Designing a nanobody against a Paenibacillus endonuclease

The target is a group I intron-associated PD-(D/E)XK endonuclease from Paenibacillus.

Target sequence: MASESSNIGTHSELRVATALLANGYEVSKPFAPEVYDLSVRDPRNGEHFRVQVKTARYRERENRQPAWVIDARKSNGEAYTPEEAEYIAGVTEDGVYLIPNTGQIEYWARPDLIDSKWTRVEEAYQRQV

Starting nanobody, numbered sequentially along the chain like the target: EVQLQASGGGLVQAGGSLRLSCAASGSLSGAKSFAWYRQSPGKERELVAKSELAMRIYADSVKGRFTISNDAAKNTVDLQMNSLKPEDTAVYYCNAALYPLGNPDGPAEDVWGQGTQVTVSS

A model of the two together, with the target as the first chain:
């Protein structure tokens, strides 16, 4: 049986895959477990990239504005390297975001700066032609 | 400070093709986004194509005809324009959104290049 945490992660992964499909990308998931969750190809220019999907948590902060936080640690405590996945895809209540993987263990964005800091992946279907 | 220079404009017959190029004076590595905008006389500047990290976004009027691409070896961002129509006549501007030096955790800020004229005759 899948755990609730496994279901939440799978739901986020499907949400990211659906958002990428809605923008005209080809999306694949490896059969065997890999460090990355999704392999993505842009059929318009042939570019290819790998994505690790993470569910963001909303964190209240003492004497500061709240922020979305993405924990990008592997089970061994290390960060995903850019060579393992070029991007982190962060799932928030309000959107799906693409984030350059700079090898950090955490990524933070205030809600009022998130669209200036991270790249929104529009979830509504975007006609390509 | 990074400066952008657009080139490749000109006069072309309807149905023809042009390739615009936007060269940067400094590294574009780590930029949040690159974009091409256009402006016709009497109209507001409009987004044509945007490359934001791996995401590629196109105006409805150019989908299937225009392709934005990044050439890291040349340090350029190009716009391939095919099946040109008279309605594509405009001044085309390139844009980059760059994270500030010394504050990489802050929001990206826009840099604009000078425009290049594209004229499509019927």
């Amino acid at each position: 049986m899948a755990s609730e945490s496994s279901n939440i992660g799978t739901h986020s992964e499907l949400r990211v895959a659906t958002a990428l499909l809605a923008n005209g990308y080809e999306v694949s998931k490896p059969f065997a477990p890999e460090v990355y969750d999704l392999s993505v190809r842009d059929p318009r220019n042939g570019e290819h990239f790998r994505v690790q999907v993470k569910t963001a948590r909303y964190r209240e902060r003492e004497n500061r504005q709240p922020a979305w936080v993405i924990d990008a640690r592997k089970s061994n405590g290390e960060a995903y390297t850019p060579e393992e996945a070029e991007y982190i895809a962060g799932v928030t209540e309000d959107g799906v975001y693409l984030i350059p993987n700079t090898g950090q263990i955490e990524y933070w964005a205030r809600p009022d700066l998130i669209d200036s800091k991270w790249t929104r992946v529009e979830e509504a279907y975007q006609r390509q032609v | 400070e990074v400066q952008l220079q657009a080139s490749g404009g000109g006069l072309v017959q309807a149905g023809g093709s042009l390739r615009l190029s936007c060269a940067a004076s400094g590294s574009l590595s780590g930029a949040k986004s690159f974009a091409w905008y256009r402006q016709s006389p009497g109209k507001e500047r409009e987004l044509v194509a945007k490359s934001e990290l791996a995401m590629r976004i196109y105006a409805d009027s150019v989908k299937g005809r225009f392709t934005i691409s990044n050439d890291a070896a040349k340090n350029t961002v190009d716009l391939q324009m095919n099946s040109l129509k008279p309605e594509d006549t405009a001044v085309y501007y390139c844009n980059a959104a760059l994270y500030p030096l010394g504050n990489p955790d802050g929001p990206a800020e826009d840099v604009w290049g000078q425009g290049t004229q594209v004229t499509v005759s019927s």

Every structure and outcome here is a computed prediction, not an assay result.

1. Problem: Do L53V and A54S, in the binder's CDR2, sacrifice predicted binding strength? Solution: Yes, strength is sacrificed. V53 still packs against target Y87 and T119, trading target P100 for L98. A54's backbone hydrogen-bonds to target Y25 and Y87, and it packs against F49 and Y87, whereas S54 only grazes the surface. A polar side chain may suit this aromatic patch poorly. The starting sequence remains the working design, against which the next is judged.

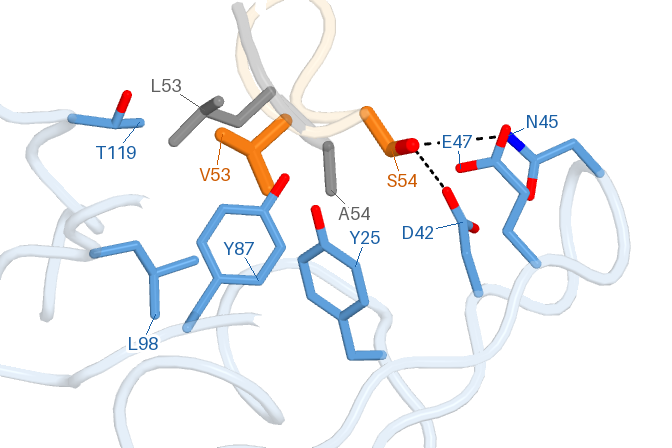
A54S and L53V near target Y25, Y87 and L98, with the old binder laid onto the new pose, old side chains gray, new ones orange and target residues blue. Only one of the repeated predictions is pictured each time, with dashes for its possible hydrogen bonds; the text counts only contacts that most of the models share.

2. Problem: Is the design with Y58P in CDR2 and Y99F in CDR3 predicted to bind better or worse? Solution: Far worse, with no reliable placement on the target. Binder Y58 only brushes target R44, while binder Y99 hydrogen-bonds to the backbone of target K117. Phenylalanine lacks the hydroxyl, and proline may distort the binder's backbone, but their effects cannot be separated.

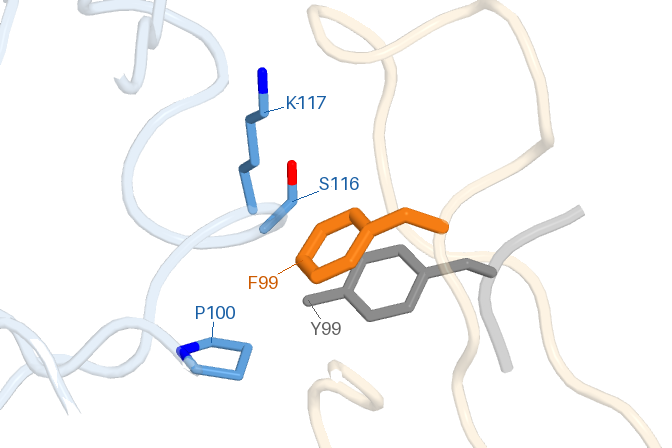
Y99F beside target P100, S116 and K117.

3. Problem: Can M55F, L101Y and G102S be regarded as beneficial for predicted engagement? Solution: Yes, and all three enter the working design. F55 keeps methionine's contacts with target Y25, T119 and V121, though not N23 and L98. Neither CDR3 edit makes steady contact. The pose shifts, and binder K32 and P104 gain hydrogen bonds to target S116 and K117 respectively, while binder R56 and K63 each lose one. The ring may fit its nonpolar surroundings well, but the credit belongs to the set.

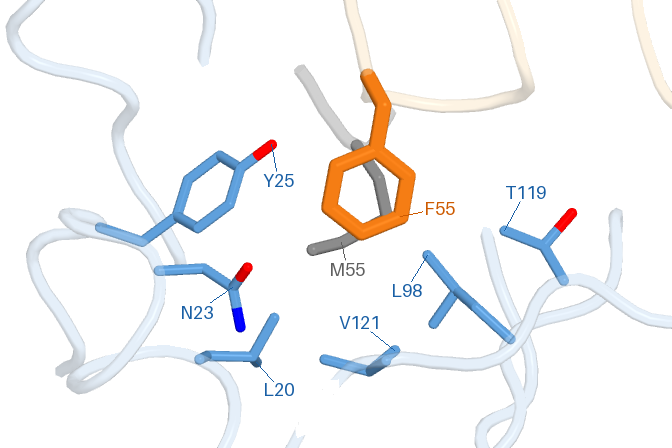
M55F among target Y25, T119 and V121.

4. Problem: Would K32Q, F55Y and Y99F make a stronger or weaker predicted binder? Solution: Much weaker, it seems, and the model finds no convincing pose. In CDR1, K32 hydrogen-bonds to the backbone of target D115 and S116, at a helix end where a positive charge is plausibly welcome. Glutamine removes that charge, Y55 adds a hydroxyl near target V121, and F99 alters a contact with target K117. Any could contribute.

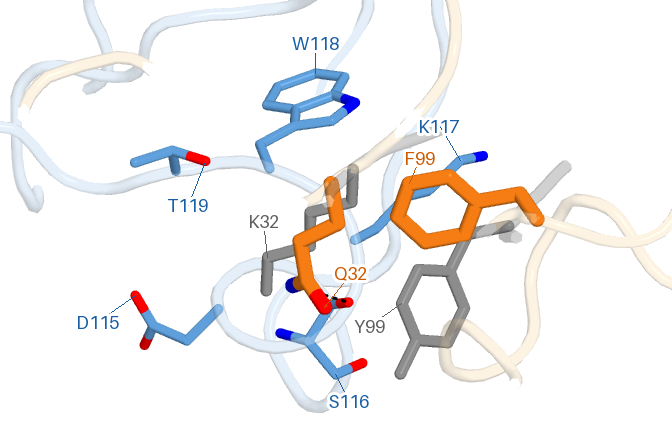
K32Q and Y99F near target D115, S116 and K117.

5. Problem: With E52Q and F55L, is modelled binding tightened or loosened? Solution: Greatly loosened, by the look of it. Q52 still touches target T119 but loses glutamate's hydrogen bond. L55 keeps target Y25 and gains L98 while letting go of T119 and V121. Binder L53 also leaves target T119, so a weakened hold around that threonine is a likely cause.

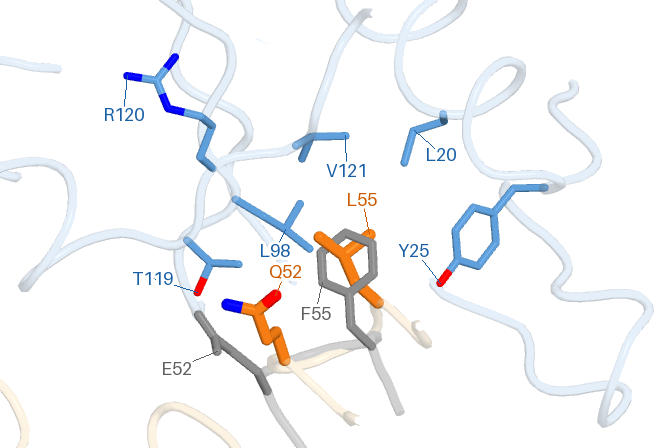
F55L and E52Q near target Y25, L98, T119 and V121.

6. Problem: What are Y99F and S102R predicted to do to binding? Solution: Likely diminish it sharply; no dependable complex emerges. In the working design, binder Y99 simply packs against target K117 and binder S102 has no steady partner, so the contacts do not explain the drop. Y99F recurs in poor designs, but never alone.

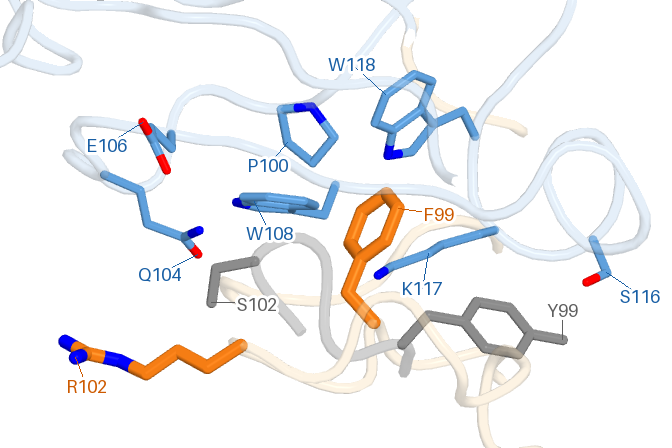
Y99F and S102R near target E106, W108 and K117.

7. Problem: Do F55G, Y101A and P104A cost predicted strength? Solution: Yes, a great deal, and the binder's position becomes uncertain. Glycine removes the ring that lies against target Y25, T119 and V121. Binder Y101 has no steady contact to lose, but P104's backbone bonds to target K117, and alanine may relax the loop presenting it.

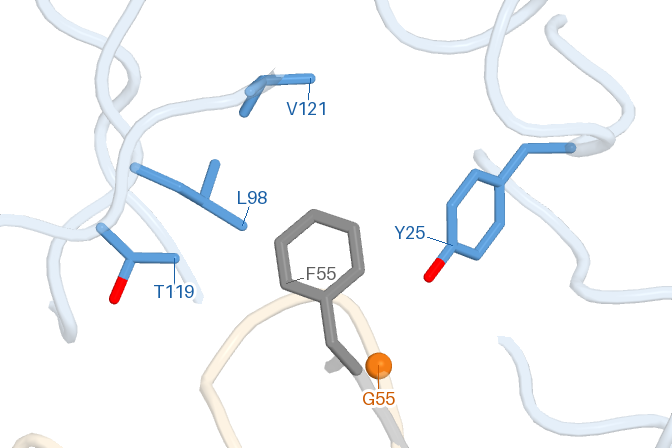
F55G near target Y25, T119 and V121, with the variant laid onto the earlier pose.

8. Problem: Suppose we are deciding whether to order the design with F55H and P100G. Is it expected to bind better or worse? Solution: Far worse, without a trustworthy pose. Histidine keeps a ring but offers a more polar one to target Y25 and V121. Binder P100 has no steady contact, so any effect of glycine may come through added CDR3 flexibility.

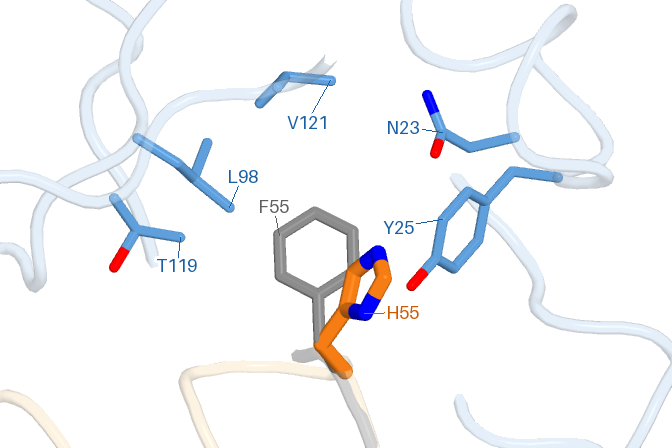
F55H near target Y25, L98 and V121, with the variant laid onto the earlier pose.

9. Problem: Can L53K, P100A and P104A be counted as beneficial in the prediction? Solution: No, they are highly detrimental. Binder L53 packs against target Y87, L98, I99, P100 and T119, and lysine keeps only P100, perhaps because its charge suits this hydrophobic surface badly. Neither alanine makes steady contact, so position 104's bond to target K117 is gone. The pose shifts, and binder K32 trades its bonds to target D115 and S116 for one to W118.

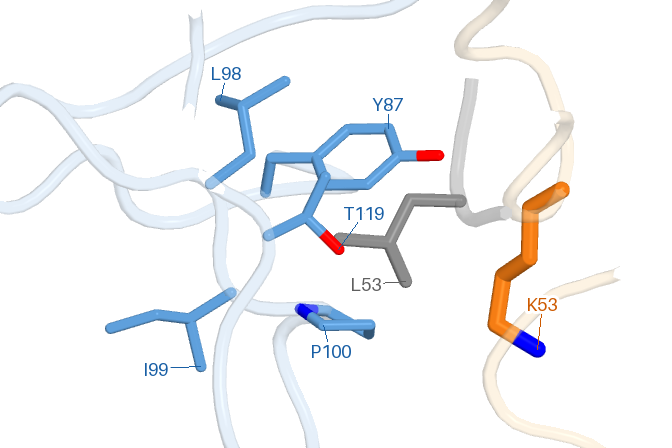
L53K beside target Y87, L98, I99, P100 and T119.

10. Problem: Would E52T, F55V and G106Q give a stronger or weaker candidate in the model? Solution: Far weaker, it seems. T52 loses the hydrogen bond to target T119 and V55 has no steady contact, both probably being too short to reach. Q106 gains a backbone hydrogen bond to target K117, evidently too little to compensate.

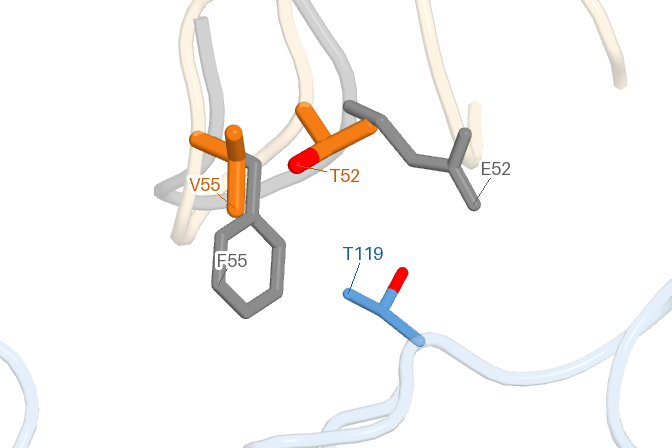
F55V and E52T near target T119, with the old binder laid onto the new pose.

11. Problem: With A54I, R56K and Y99L, does predicted binding tighten or loosen? Solution: It tightens, and this becomes the working design. I54 loses the backbone bond to target Y87 but keeps the one to Y25, and its packing extends from target F49 and Y87 to Y25 and L98. K56 preserves the salt bridge with target E47, and L99 adds target P100 to its K117 contact. Fuller hydrophobic packing is a plausible reason, though no edit is isolated.

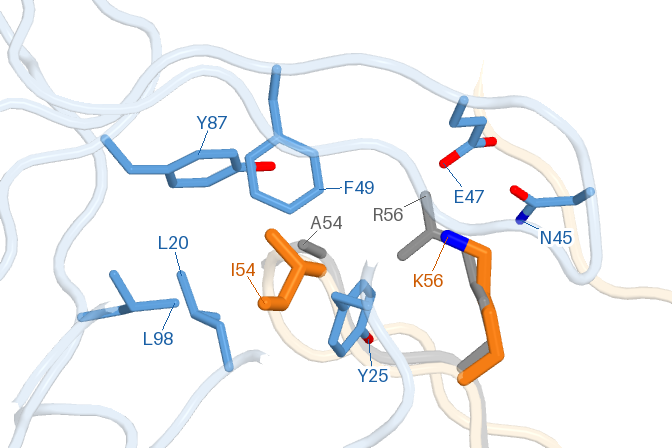
A54I and R56K near target Y25, E47, F49, Y87 and L98.

12. Problem: What should we expect K32D, E52T and A108M to do to binding? Solution: Likely diminish it severely, with no credible docking left. Aspartate puts a negative charge where lysine bonds to the backbone of target D115 and S116, inviting repulsion from carbonyl oxygens. T52 shortens the side chain that bonds to target T119. Binder A108 only skims target S116, so methionine's role is unclear.

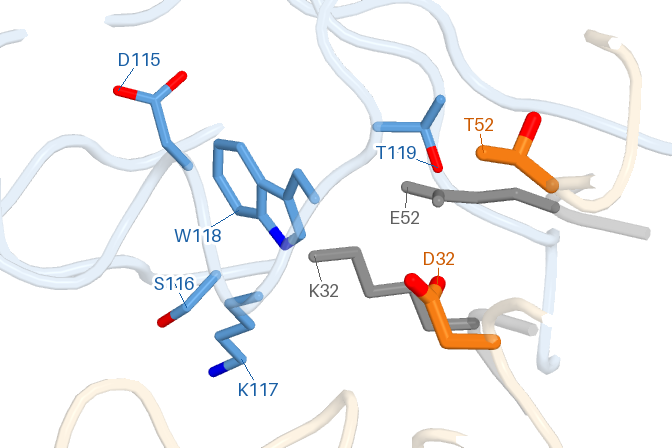
K32D and E52T near target D115, S116 and T119.

13. Problem: Do A31L, P104L and G106R sacrifice modelled binding strength? Solution: Yes, heavily, and the pose is unresolved. In the working design, binder P104 packs against target R61 and W108 and pairs backbone to backbone with R110. Leucine may disturb that fit. Binder A31 lightly touches target P100, and binder G106 target L113 and K117, so larger residues could crowd both spots.

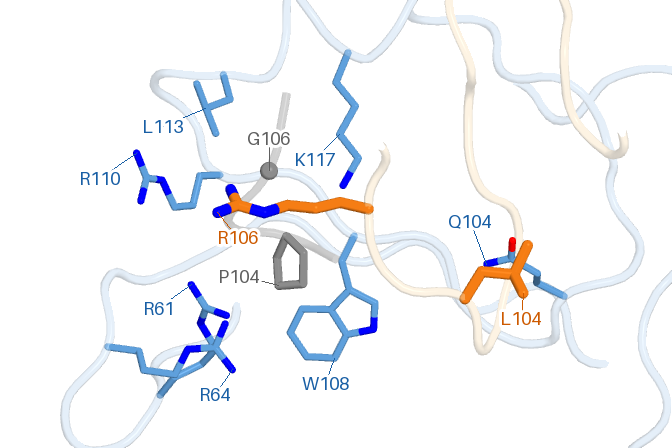
P104L and G106R near target R61, W108, R110 and K117, with the variant laid onto the earlier pose.

14. Problem: Is the design with L53H, P104E and P107R expected to bind better or worse than the working design? Solution: Worse; binding drops. The more polar H53 loses target L98 and I99. E104 keeps the backbone pairing with target R110 and forms a salt bridge with target R61, but binder D105 loses its own bridge to that arginine, suggesting a mere exchange. R107, like the proline, hardly meets target L113 and S116.

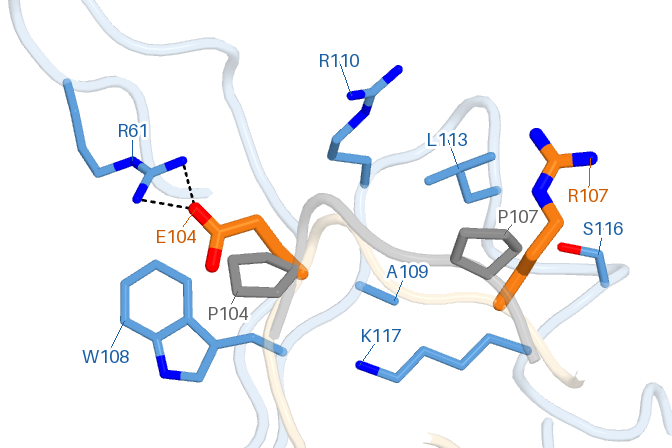
P104E and P107R near target R61, R110, L113 and S116.

15. Problem: Can I54A, F55L and L99Y be regarded as helping predicted engagement? Solution: No, they are strongly detrimental. The pose shifts. A54 and Y99 recover hydrogen bonds to target Y87 and K117, but A54 stops packing on target Y25 and L98, and Y99 on target P100 and K117. L55 gives up target N23 and T119 while gaining L98. Here, packing appears to be worth more than the restored bonds.

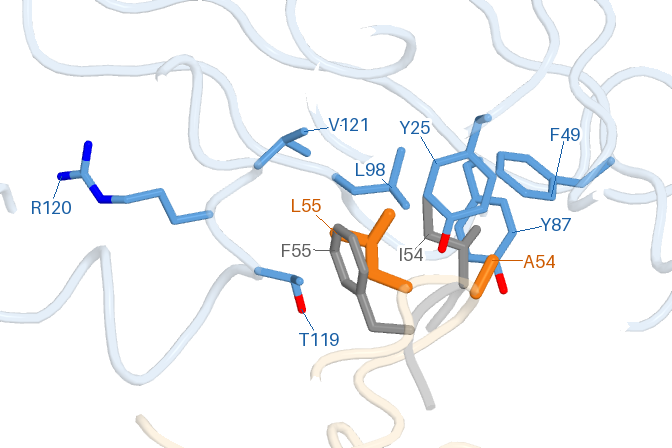
I54A and F55L among target Y25, F49, Y87, L98 and V121.

16. Problem: Would K32M and K56H make a stronger or weaker predicted candidate? Solution: Weaker, it seems. M32 packs against target P100, W118 and T119 but forfeits the hydrogen bonds to D115 and S116. H56 loses the salt bridge and only brushes target E47. Both edits remove a positive charge that had a partner, which probably outweighs the new packing.

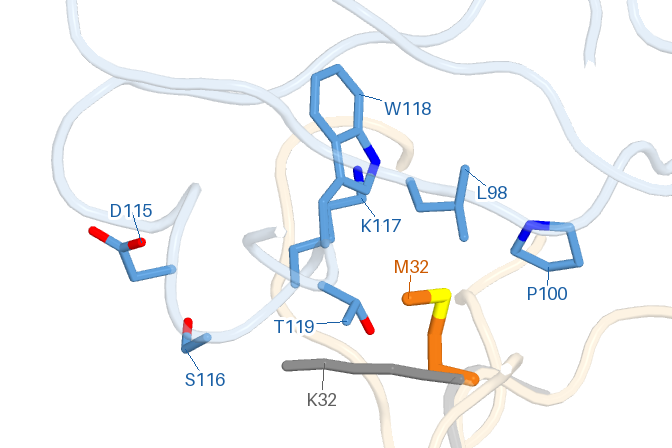
K32M near target P100, D115, S116 and W118.

17. Problem: With L99P and P100D, is predicted binding tightened or loosened? Solution: Tightened, by the look of it, and both edits are kept. P99 retains target K117 but loses target P100. D100 replaces packing on target K117 with a backbone hydrogen bond. Binder Y101 leaves target Q104 and settles against target I99, P100 and Y107, suggesting that moving the proline reshapes CDR3 favorably.

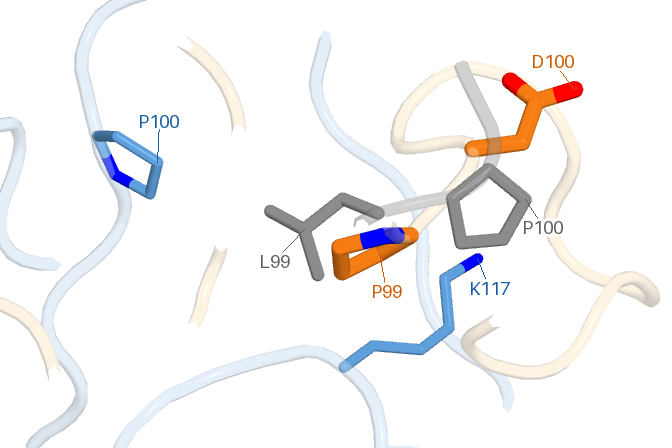
L99P and P100D beside target P100 and K117.

Design 17 is the best overall, with a confidently modelled interface and far better predicted binding than the start. It carries A54I, M55F, R56K, Y99P, P100D, L101Y and G102S.

Final sequence: EVQLQASGGGLVQAGGSLRLSCAASGSLSGAKSFAWYRQSPGKERELVAKSELIFKIYADSVKGRFTISNDAAKNTVDLQMNSLKPEDTAVYYCNAALPDYSNPDGPAEDVWGQGTQVTVSS

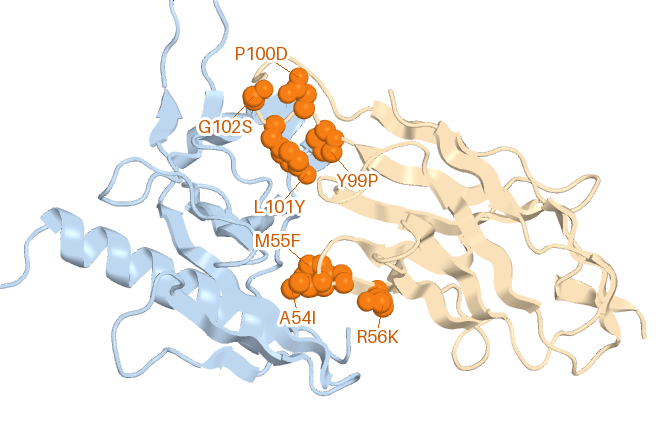
The final complex, with the target pale blue, the binder pale orange and side chains that differ from the start as orange spheres.

What does this target want? Since edits always come in groups, each preference is an inference. The predictions favor a hydrophobic CDR2, with binder L53, I54 and F55 covering target Y25, F49, Y87, L98 and V121. Around it they favor charged partners: binder K32 for the backbone of target D115 and S116, binder E52 for target T119, and lysine or arginine at 56 for target E47.

In CDR3, they favor binder P99 and D100 at target K117, which also bonds to the backbones of binder N103 and G106. Aromatic Y101 lies against target I99, P100, Y107 and W118, while binder P104 and acidic D105 meet target R61 and R110. The predictions argue against small or polar replacements at binder positions 53 to 55, removing the charges at 32, 52 or 56, replacing P104, and phenylalanine at 99.